# Side-chain recognition between an antibody Fv and a Porphyromonas regulator

The target was a putative transcriptional regulator from Porphyromonas, possibly a single domain of it: MTAILQAQSIFLQISDTIKDRILSGEYSADERVPSVRELAEQMEVNPNTAMRAVERLQMEGMIYNKRGLGYFVNPNAREEILASRRKKFVEEVVPALFSEMKLLGIGLDTLQSEWDKQTENNS

The starting Fv, numbered sequentially along each chain (H: heavy, L: light, target residues unprefixed), was: VH: QVQLVQSGAEVKKPGASVKVSCKASGYTFTDYDINWVRQAPGQGLEWMGWIDPEFGVTNYAQKVQGRVTMTADTSTSTAYMDLRSLRSDDTAVYYCARSGDKDVDDGLHVWGQGTTVTVSS VL: DIVMTQTPLSLSVTPGQPASISCKSSQSLLESIGNRFLYWYLQKPGQPPQLLIYKVSNRASGVPDRFSGSGSGTDFTLKISRVEAEDVGIYYCMQNDQAPPTFGQGTKVEIK

Here is the predicted structure of the unmutated complex.
């Protein structure tokens, strides 16, 4: 989603990947997420980078640790991620889009036209 | 010429605290982790923790968890290790060391000269 | 924690002769692209440690080609093809494949 509009550190990309999996339902509330070692292997990064991502997710309240059992999705994580993503969309993505539209001379009618091409939810 | 220069030797009593500094030069300070490793007299190397100066994320060895705080001041390119509630078995040379690439290399590529901390009654 | 066991603990070598140091881990280290985190350091007398080999087999900048590393699984080796006087000191292996990073107990290399 955000890869075109911003660059970020690898551990933040890993954190966002886990959040995407929570949003999509791949990881449900109280379900186990990959360990640091599993993430490092899956993402082909060093253990410290995977640890940084997990510690970030834990600090943000997305996951919690059960001693000896690993990390698990907080029950309210999906709602919090969704709210945070909507806020970031309005505050960061939309302004960046409008700035590029001004440079290219593209108006809102073009956005409406492209939206209409891609959606059929008006049933 | 990448360099890490540490603060001078310290003599402390049990129960005191020590704060060791590690000044980095010759590279972009926020691009690499800083690790702390200690070596008791006549002994091998013991990892204590690391800090990511860009984001302030830390990870500490279990043996010192609760007694150590690692910080970084990006405006002066200086990392610090504050070890509290000192015991006689904390007597060691303390090294700071810079990692390789943050994402693919956790080796300790550059080392400071070491700071001797002596804890005695 | 992963225990790293070095052998021998002490090694006396005639100048110009080869030397070999073994490092064994208590658990297999991961073997994937960029994720084999086994390192070798040399601590010369009175100096801080210095990196020799990173990620099993890569020489650090400025390290002579007489130093080589190899291994996989639990068994790793540092070889010095021709020992020189400047190679004296204590050699440590380190894993950082699984937190916390841990070092071997060290191998002291001396010249006969």
């Amino acid at each position: 989603m955000t890869a075109i509009l911003q660059a970020q550190s690898i551990f933040l990309q890993i954190s966002d990947t886990i959040k995407d999996r929570i949003l999509s339902g791949e990881y449900s509330a109280d379900e186990r997420v990959p360990s640091v070692r599993e993430l490092a292997e899956q993402m082909e990064v060093n253990p410290n980078t995977a640890m940084r991502a997990v510690e970030r997710l834990q600090m943000e309240g997305m996951i919690y640790n059960k001693r000896g059992l690993g990390y698990f999705v907080n029950p309210n994580a999906r709602e919090e991620i969704l709210a945070s993503r909507r806020k970031k969309f309005v505050e960061e993505v939309v302004p960046a889009l409008f700035s590029e539209m001004k440079l290219l001379g593209i108006g809102l009618d073009t956005l409406q036209s492209e939206w209409d091409k891609q959606t059929e939810n008006n049933s | 010429q990448v360099q890490l220069v540490q603060s001078g030797a310290e003599v402390k009593k049990p129960g005191a605290s020590v704060k060791v500094s590690c000044k980095a030069s010759g590279y972009t300070f926020t691009d690499y982790d800083i690790n702390w490793v200690r070596q008791a007299p006549g002994q091998g190397l013991e990892w204590m923790g690391w800090i990511d100066p860009e984001f302030g994320v830390t990870n500490y060895a279990q043996k010192v968890q609760g007694r150590v705080t690692m910080t970084a001041d990006t405006s002066t390119s200086t990392a610090y290790m504050d070890l509290r509630s000192l015991r006689s078995d904390d007597t060691a040379v303390y090294y700071c060391a810079r990692s390789g690439d943050k994402d693919v290399d956790d080796g300790l590529h550059v080392w400071g000269q070491g700071t001797t901390v002596t804890v005695s009654s | 924690d992963i225990v790293m066991t070095q052998t021998p603990l002490s090694l006396s070598v005639t100048p110009g002769q080869p030397a070999s140091i073994s490092c064994k881990s208590s658990q297999s280290l991961l073997e994937s692209i960029g994720n084999r985190f086994l390192y070798w350091y040399l601590q010369k007398p009175g100096q801080p440690p210095q990196l020799l080999i990173y990620k099993v087999s890569n020489r650090a900048s400025g390290v002579p080609d007489r130093f080589s590393g190899s291994g996989s699984g639990t068994d790793f080796t540092l070889k010095i093809s021709r020992v020189e006087a400047e190679d004296v000191g204590i050699y440590y292996c380190m894993q950082n494949d699984q937190a916390p990073p841990t070092f071997g107990q060290g191998t002291k290399v001396e010249i006969k």

Every structure and every effect on binding described here was predicted by computation, and none was measured.

## The aspartates of CDR-H3 and CDR-L3

The first design, H:D106→T + L:D97→Y, was predicted to destabilize the complex relative to the starting Fv. H:D106 had hydrogen-bonded to N46 and N48, including the backbone of the latter, while L:D97 had formed a salt bridge with R37. Both replacements removed a carboxylate, and either loss could have mattered. The variant could not be placed reliably on the target, so its own contacts were unknown.

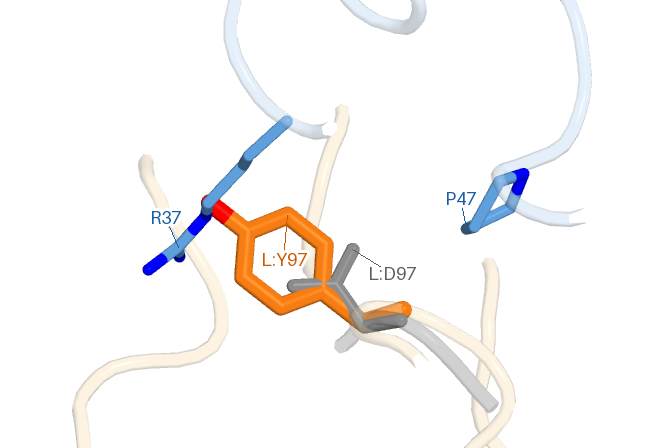
L:D97→Y, overlaid on the earlier pose near R37 and P47, with the old side chain gray, the new one orange and target residues blue. Throughout, dashed lines are the polar contacts of just the one model drawn; the text follows the consensus of the predictions, so the two can differ.

On its own, L:D97→E was also predicted to destabilize the complex, and it left the binding geometry uncertain. Glutamate kept the charge that had paired with R37 but added a methylene group, suggesting that this site depended on the reach of the acid as well as its charge.

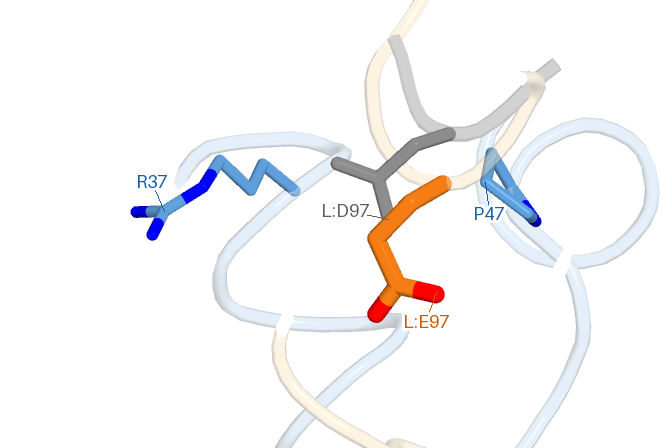
L:D97→E beside target residues R37 and P47.

A less stable complex was predicted for H:N59→Y + H:D103→F. H:N59 had hydrogen-bonded to E55, and H:D103 had rested against I10 while bonding to T49 and, backbone to backbone, to N46. Aromatic rings may have been too bulky for these compact polar sites, although no dependable structure emerged to show it. The starting Fv remained the working design.

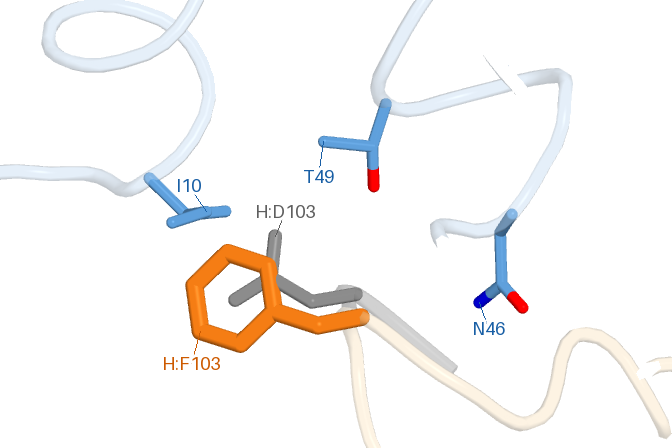
H:D103→F with target residues I10, N46 and T49.

## CDR-H2 and the surface around F11

The single change H:V57→I was predicted to stabilize the complex greatly. Valine had lain against R52 alone, whereas isoleucine also reached F11 and E55. Its extra carbon probably filled space between the aromatic ring and the aliphatic stems of the charged residues. The gain came even though the backbone of H:K102 lost its hydrogen bonds to N46 and T49. This became the working design.

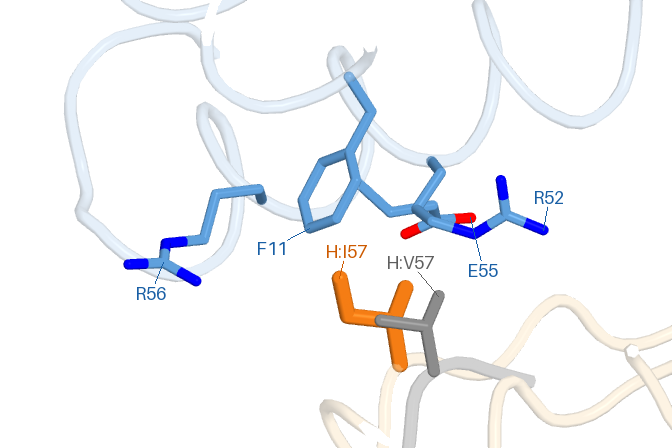
H:V57→I among target residues F11, R52, E55 and R56.

Combining H:D33→Y + H:F55→Y + H:N59→L + L:S32→R was predicted to destabilize the complex severely. In the working design, H:D33 formed a salt bridge with R52, H:F55 lay against S9 and F11, H:N59 touched M51 and bonded to E55, and L:S32 contacted E41. Removing the polar partners of R52 and E55 was a plausible cost, but the new arrangement was unresolved and no single change could be blamed.

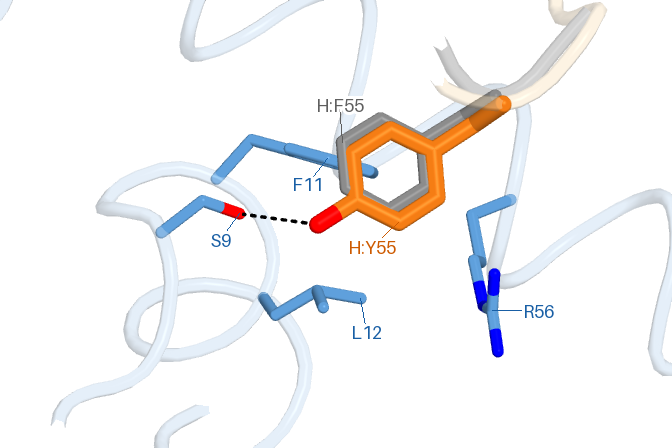
H:F55→Y near target residues S9, F11, L12 and R56.

## The loops around N46

For H:F55→I + L:F37→Y, the prediction was again a large destabilization, with no trustworthy placement of the Fv. Isoleucine replaced the flat ring that had met S9 and F11 with a branched chain. Tyrosine added a hydroxyl to the ring lying against N46 and P47. Poorer shape matching at the first site or an unsatisfied polar group at the second could have been responsible.

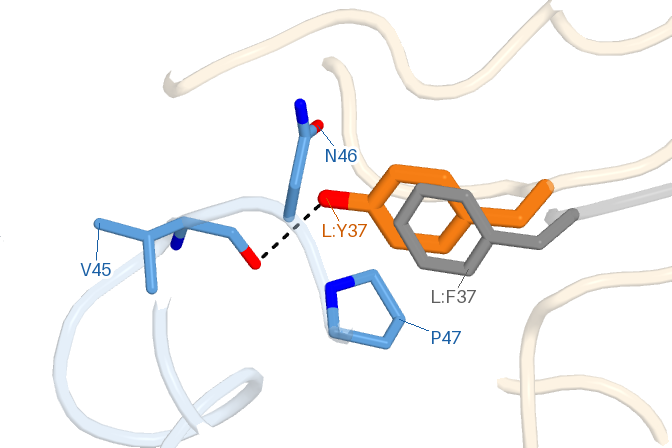
L:F37→Y beside target residues V45, N46 and P47.

The pair L:N35→D + L:F37→M was predicted to stabilize the complex and was carried forward. L:N35 had only grazed E44, and the aspartate made no persistent target contact. Methionine preserved the contacts with N46 and P47. Elsewhere, L:I33 settled against V45 and N46, and L:Q98 against R37. The light-chain loops may have adjusted favorably, since contacts at the changed positions did not themselves explain the gain.

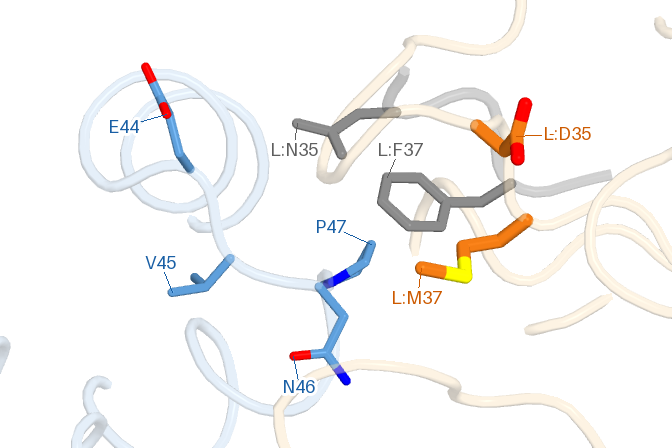
L:N35→D + L:F37→M along target residues E44 to P47.

The design H:F55→I + H:D103→T was predicted to destabilize the complex strongly. H:F55 had contacted F11, while H:D103 had touched I10 and held T49 through both side-chain and backbone hydrogen bonds. The replacements could not be located with confidence. Isoleucine at H:55 had now featured in two large setbacks, hinting at a preference for the ring, though it had never been tested alone.

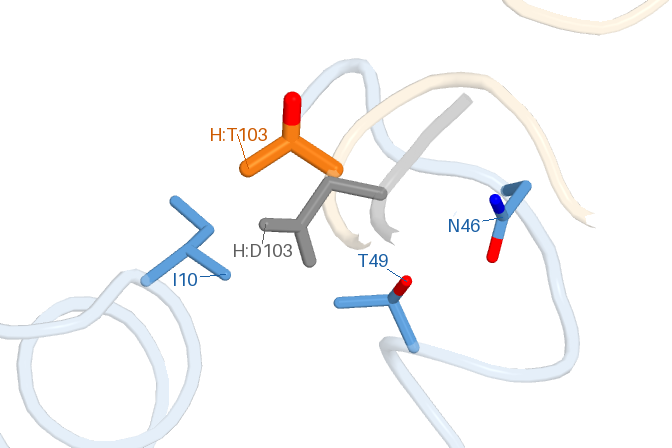
H:D103→T with target residues I10, N46 and T49.

A much less stable complex was also computed for H:D52→E + H:D103→N + H:V104→F + H:D106→Y. These changes lengthened an acid paired with R52, neutralized the partner of T49, enlarged a residue that had merely brushed N46, and put a ring where aspartate had bonded to N46 and N48. No reliable binding mode was found, so crowding of this polar patch remained an inference.

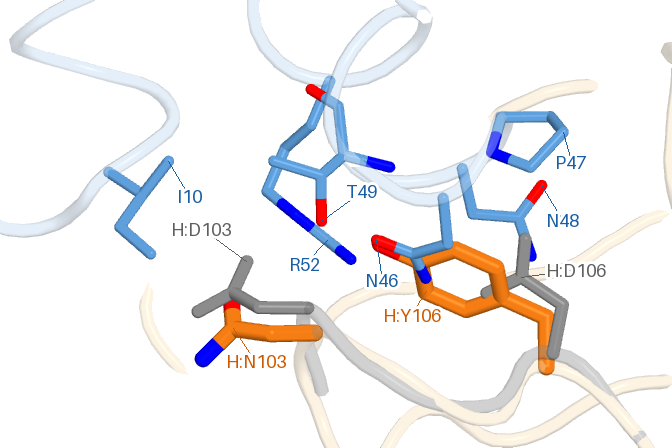
H:D103→N + H:D106→Y, overlaid on the earlier pose near I10, N46 to T49, and R52.

## CDR-L1 and the edge from R37 to V45

Together, H:I57→F + H:N59→L + L:S32→R + L:I33→V were predicted to destabilize the complex. Phenylalanine at H:57 reached the same residues as isoleucine, while leucine at H:59 kept M51 but gave up the hydrogen bond to E55. L:S32 had only skimmed the target. Arginine there met A40 and P47 and bonded to the backbone of R37, but also brought its positive charge close to that of R37.

The smaller L:V33 retained E44 and V45 but lost N46, and H:W50 lost contact with M51. These costs apparently outweighed the arginine's new contacts, a restored backbone bond between H:D103 and N46, and relief of the like-charge approach between H:K102 and R52.

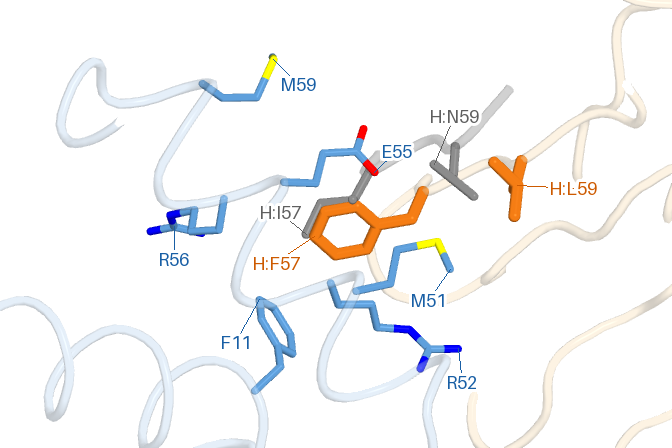
H:I57→F + H:N59→L among target residues F11, M51, R52 and E55.

The set L:L30→Q + L:E31→Q + L:I33→N + L:M37→F was predicted to stabilize the complex and became the working design. L:L30 had leaned on R37 and E41, and L:I33 on E44 through N46, but their polar replacements made only glancing contacts. The restored L:F37 met N46 and P47 as methionine had.

L:Q31 lay against E41, whereas the glutamate had made no lasting contact. The backbone of L:S32 also gained a hydrogen bond to E41, L:N96 bonded to N48, and H:N59 added close contact with E55. Removing a negative charge may have let the loop approach E41, although that change was not isolated.

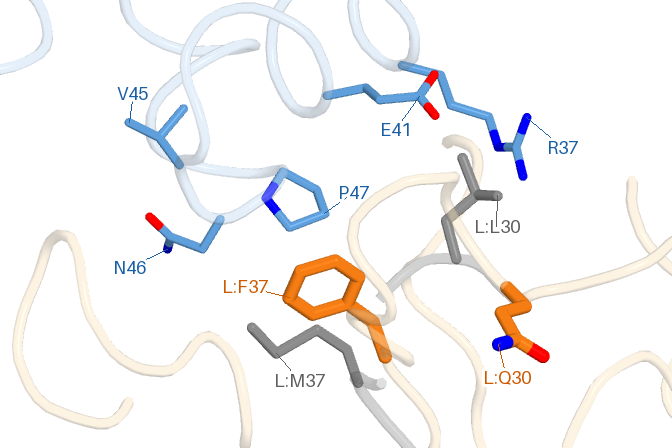
L:L30→Q + L:M37→F with target residues R37, E41 and V45 to P47.

## The heavy chain at N48 and R52

With H:D52→A + L:Q98→D, the complex was predicted to be destabilized, and the Fv sat differently on the target. Alanine still touched R52 but could not form the salt bridge. L:Q98 had rested against R37, whereas aspartate found no consistent partner despite its complementary charge. Either loss could have contributed.

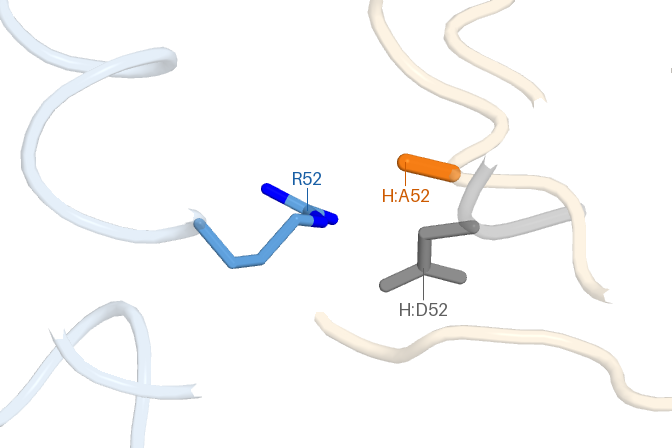
H:D52→A beside target residue R52.

Substantial destabilization was predicted for H:F55→M + H:I57→K + H:D106→H + L:S32→H. The changes removed the ring beside F11, put a charge in the site between F11, R52 and E55, and replaced side chains that had hydrogen-bonded to N46, N48 and E41. With several regions altered and no credible geometry for the variant, their effects could not be separated.

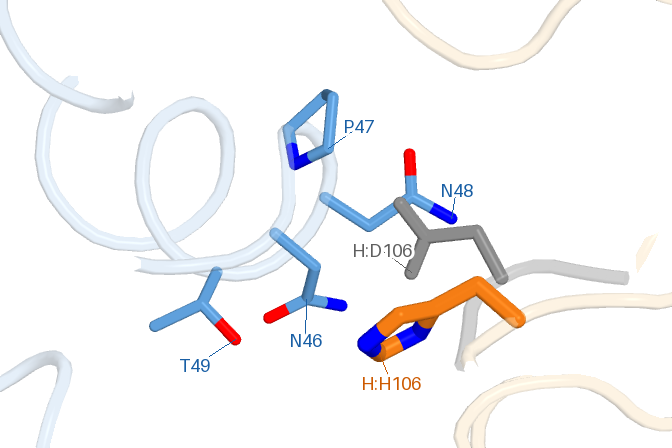
H:D106→H, overlaid on the earlier pose near target residues N46 to T49.

The changes H:W50→F + H:F55→L were predicted to destabilize the complex sharply. H:W50 had spanned N48, M51 and R52 and hydrogen-bonded to N48, while H:F55 had contacted F11. Both replacements were smaller, and phenylalanine lacked the indole NH donor. Hydrophobicity alone therefore seemed insufficient for this pair, although the new contacts could not be established.

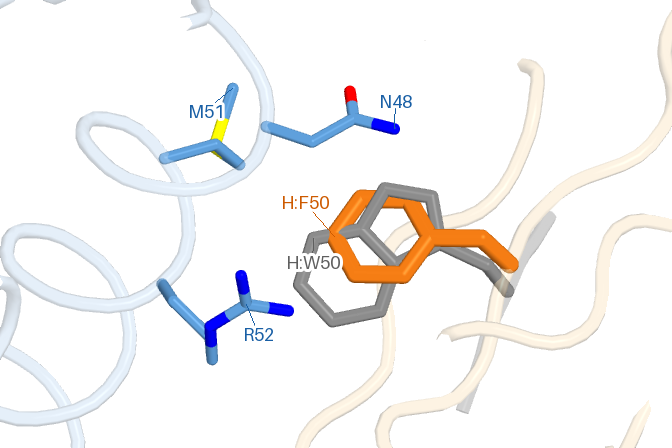
H:W50→F with target residues N48, M51 and R52.

A large loss of stability was likewise predicted for H:D33→K + H:W50→Y. Lysine reversed the charge of a salt-bridge partner of R52, probably turning attraction into repulsion. Tyrosine could still donate a hydrogen bond, but with a different geometry from the indole that had engaged N48. The orientation of the Fv was too uncertain to confirm either explanation.

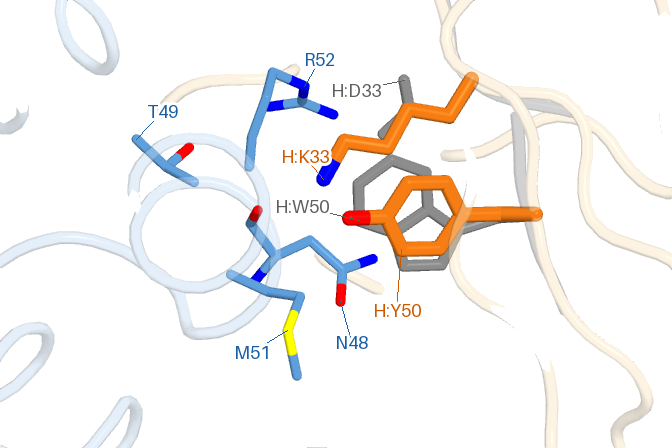
H:D33→K + H:W50→Y, overlaid on the earlier pose near N48, T49, M51 and R52.

## The interface as a whole

The best design carried H:V57→I + L:L30→Q + L:E31→Q + L:I33→N + L:N35→D, with L:F37 back in its starting form. It was predicted to form a far more stable complex than the starting Fv, with moderate confidence in the modelled interface.

Its sequence was: VH: QVQLVQSGAEVKKPGASVKVSCKASGYTFTDYDINWVRQAPGQGLEWMGWIDPEFGITNYAQKVQGRVTMTADTSTSTAYMDLRSLRSDDTAVYYCARSGDKDVDDGLHVWGQGTTVTVSS VL: DIVMTQTPLSLSVTPGQPASISCKSSQSLQQSNGDRFLYWYLQKPGQPPQLLIYKVSNRASGVPDRFSGSGSGTDFTLKISRVEAEDVGIYYCMQNDQAPPTFGQGTKVEIK

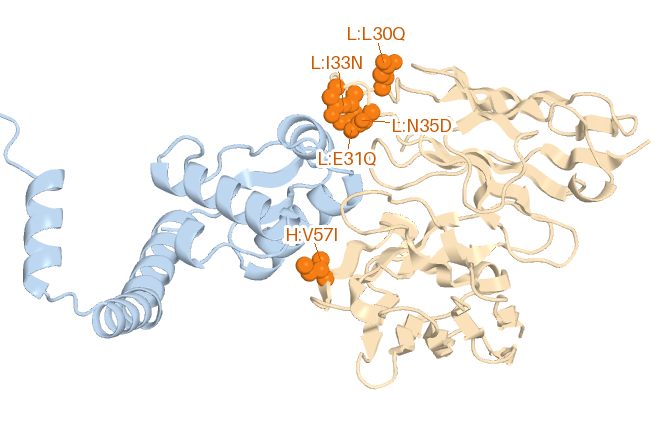
The whole final complex, with the target pale blue, the binder pale orange and side chains that differ from the start as orange spheres.

The predictions favored a binder that met the target's arginines and polar residues with short acids: H:D33 and H:D52 at R52, L:D97 at R37, H:D103 at T49, and H:D106 at N46 and N48. Beside these, they favored tryptophan at H:50, phenylalanine at H:55 and a hydrogen-bonding amide at H:59. The clearest preference was for isoleucine over valine at H:57, between F11, R52 and E55. On the light chain, neutral polar residues suited the edge near E41, and both phenylalanine and methionine at L:37 appeared in improved designs.

The predictions disfavored lengthening the acid at L:97. On the less direct evidence of combined changes, they also argued against removing or reversing the charges around R52, putting rings in place of H:D103 or H:D106, shrinking the CDR-H2 aromatics, and bringing a positive charge close to R37.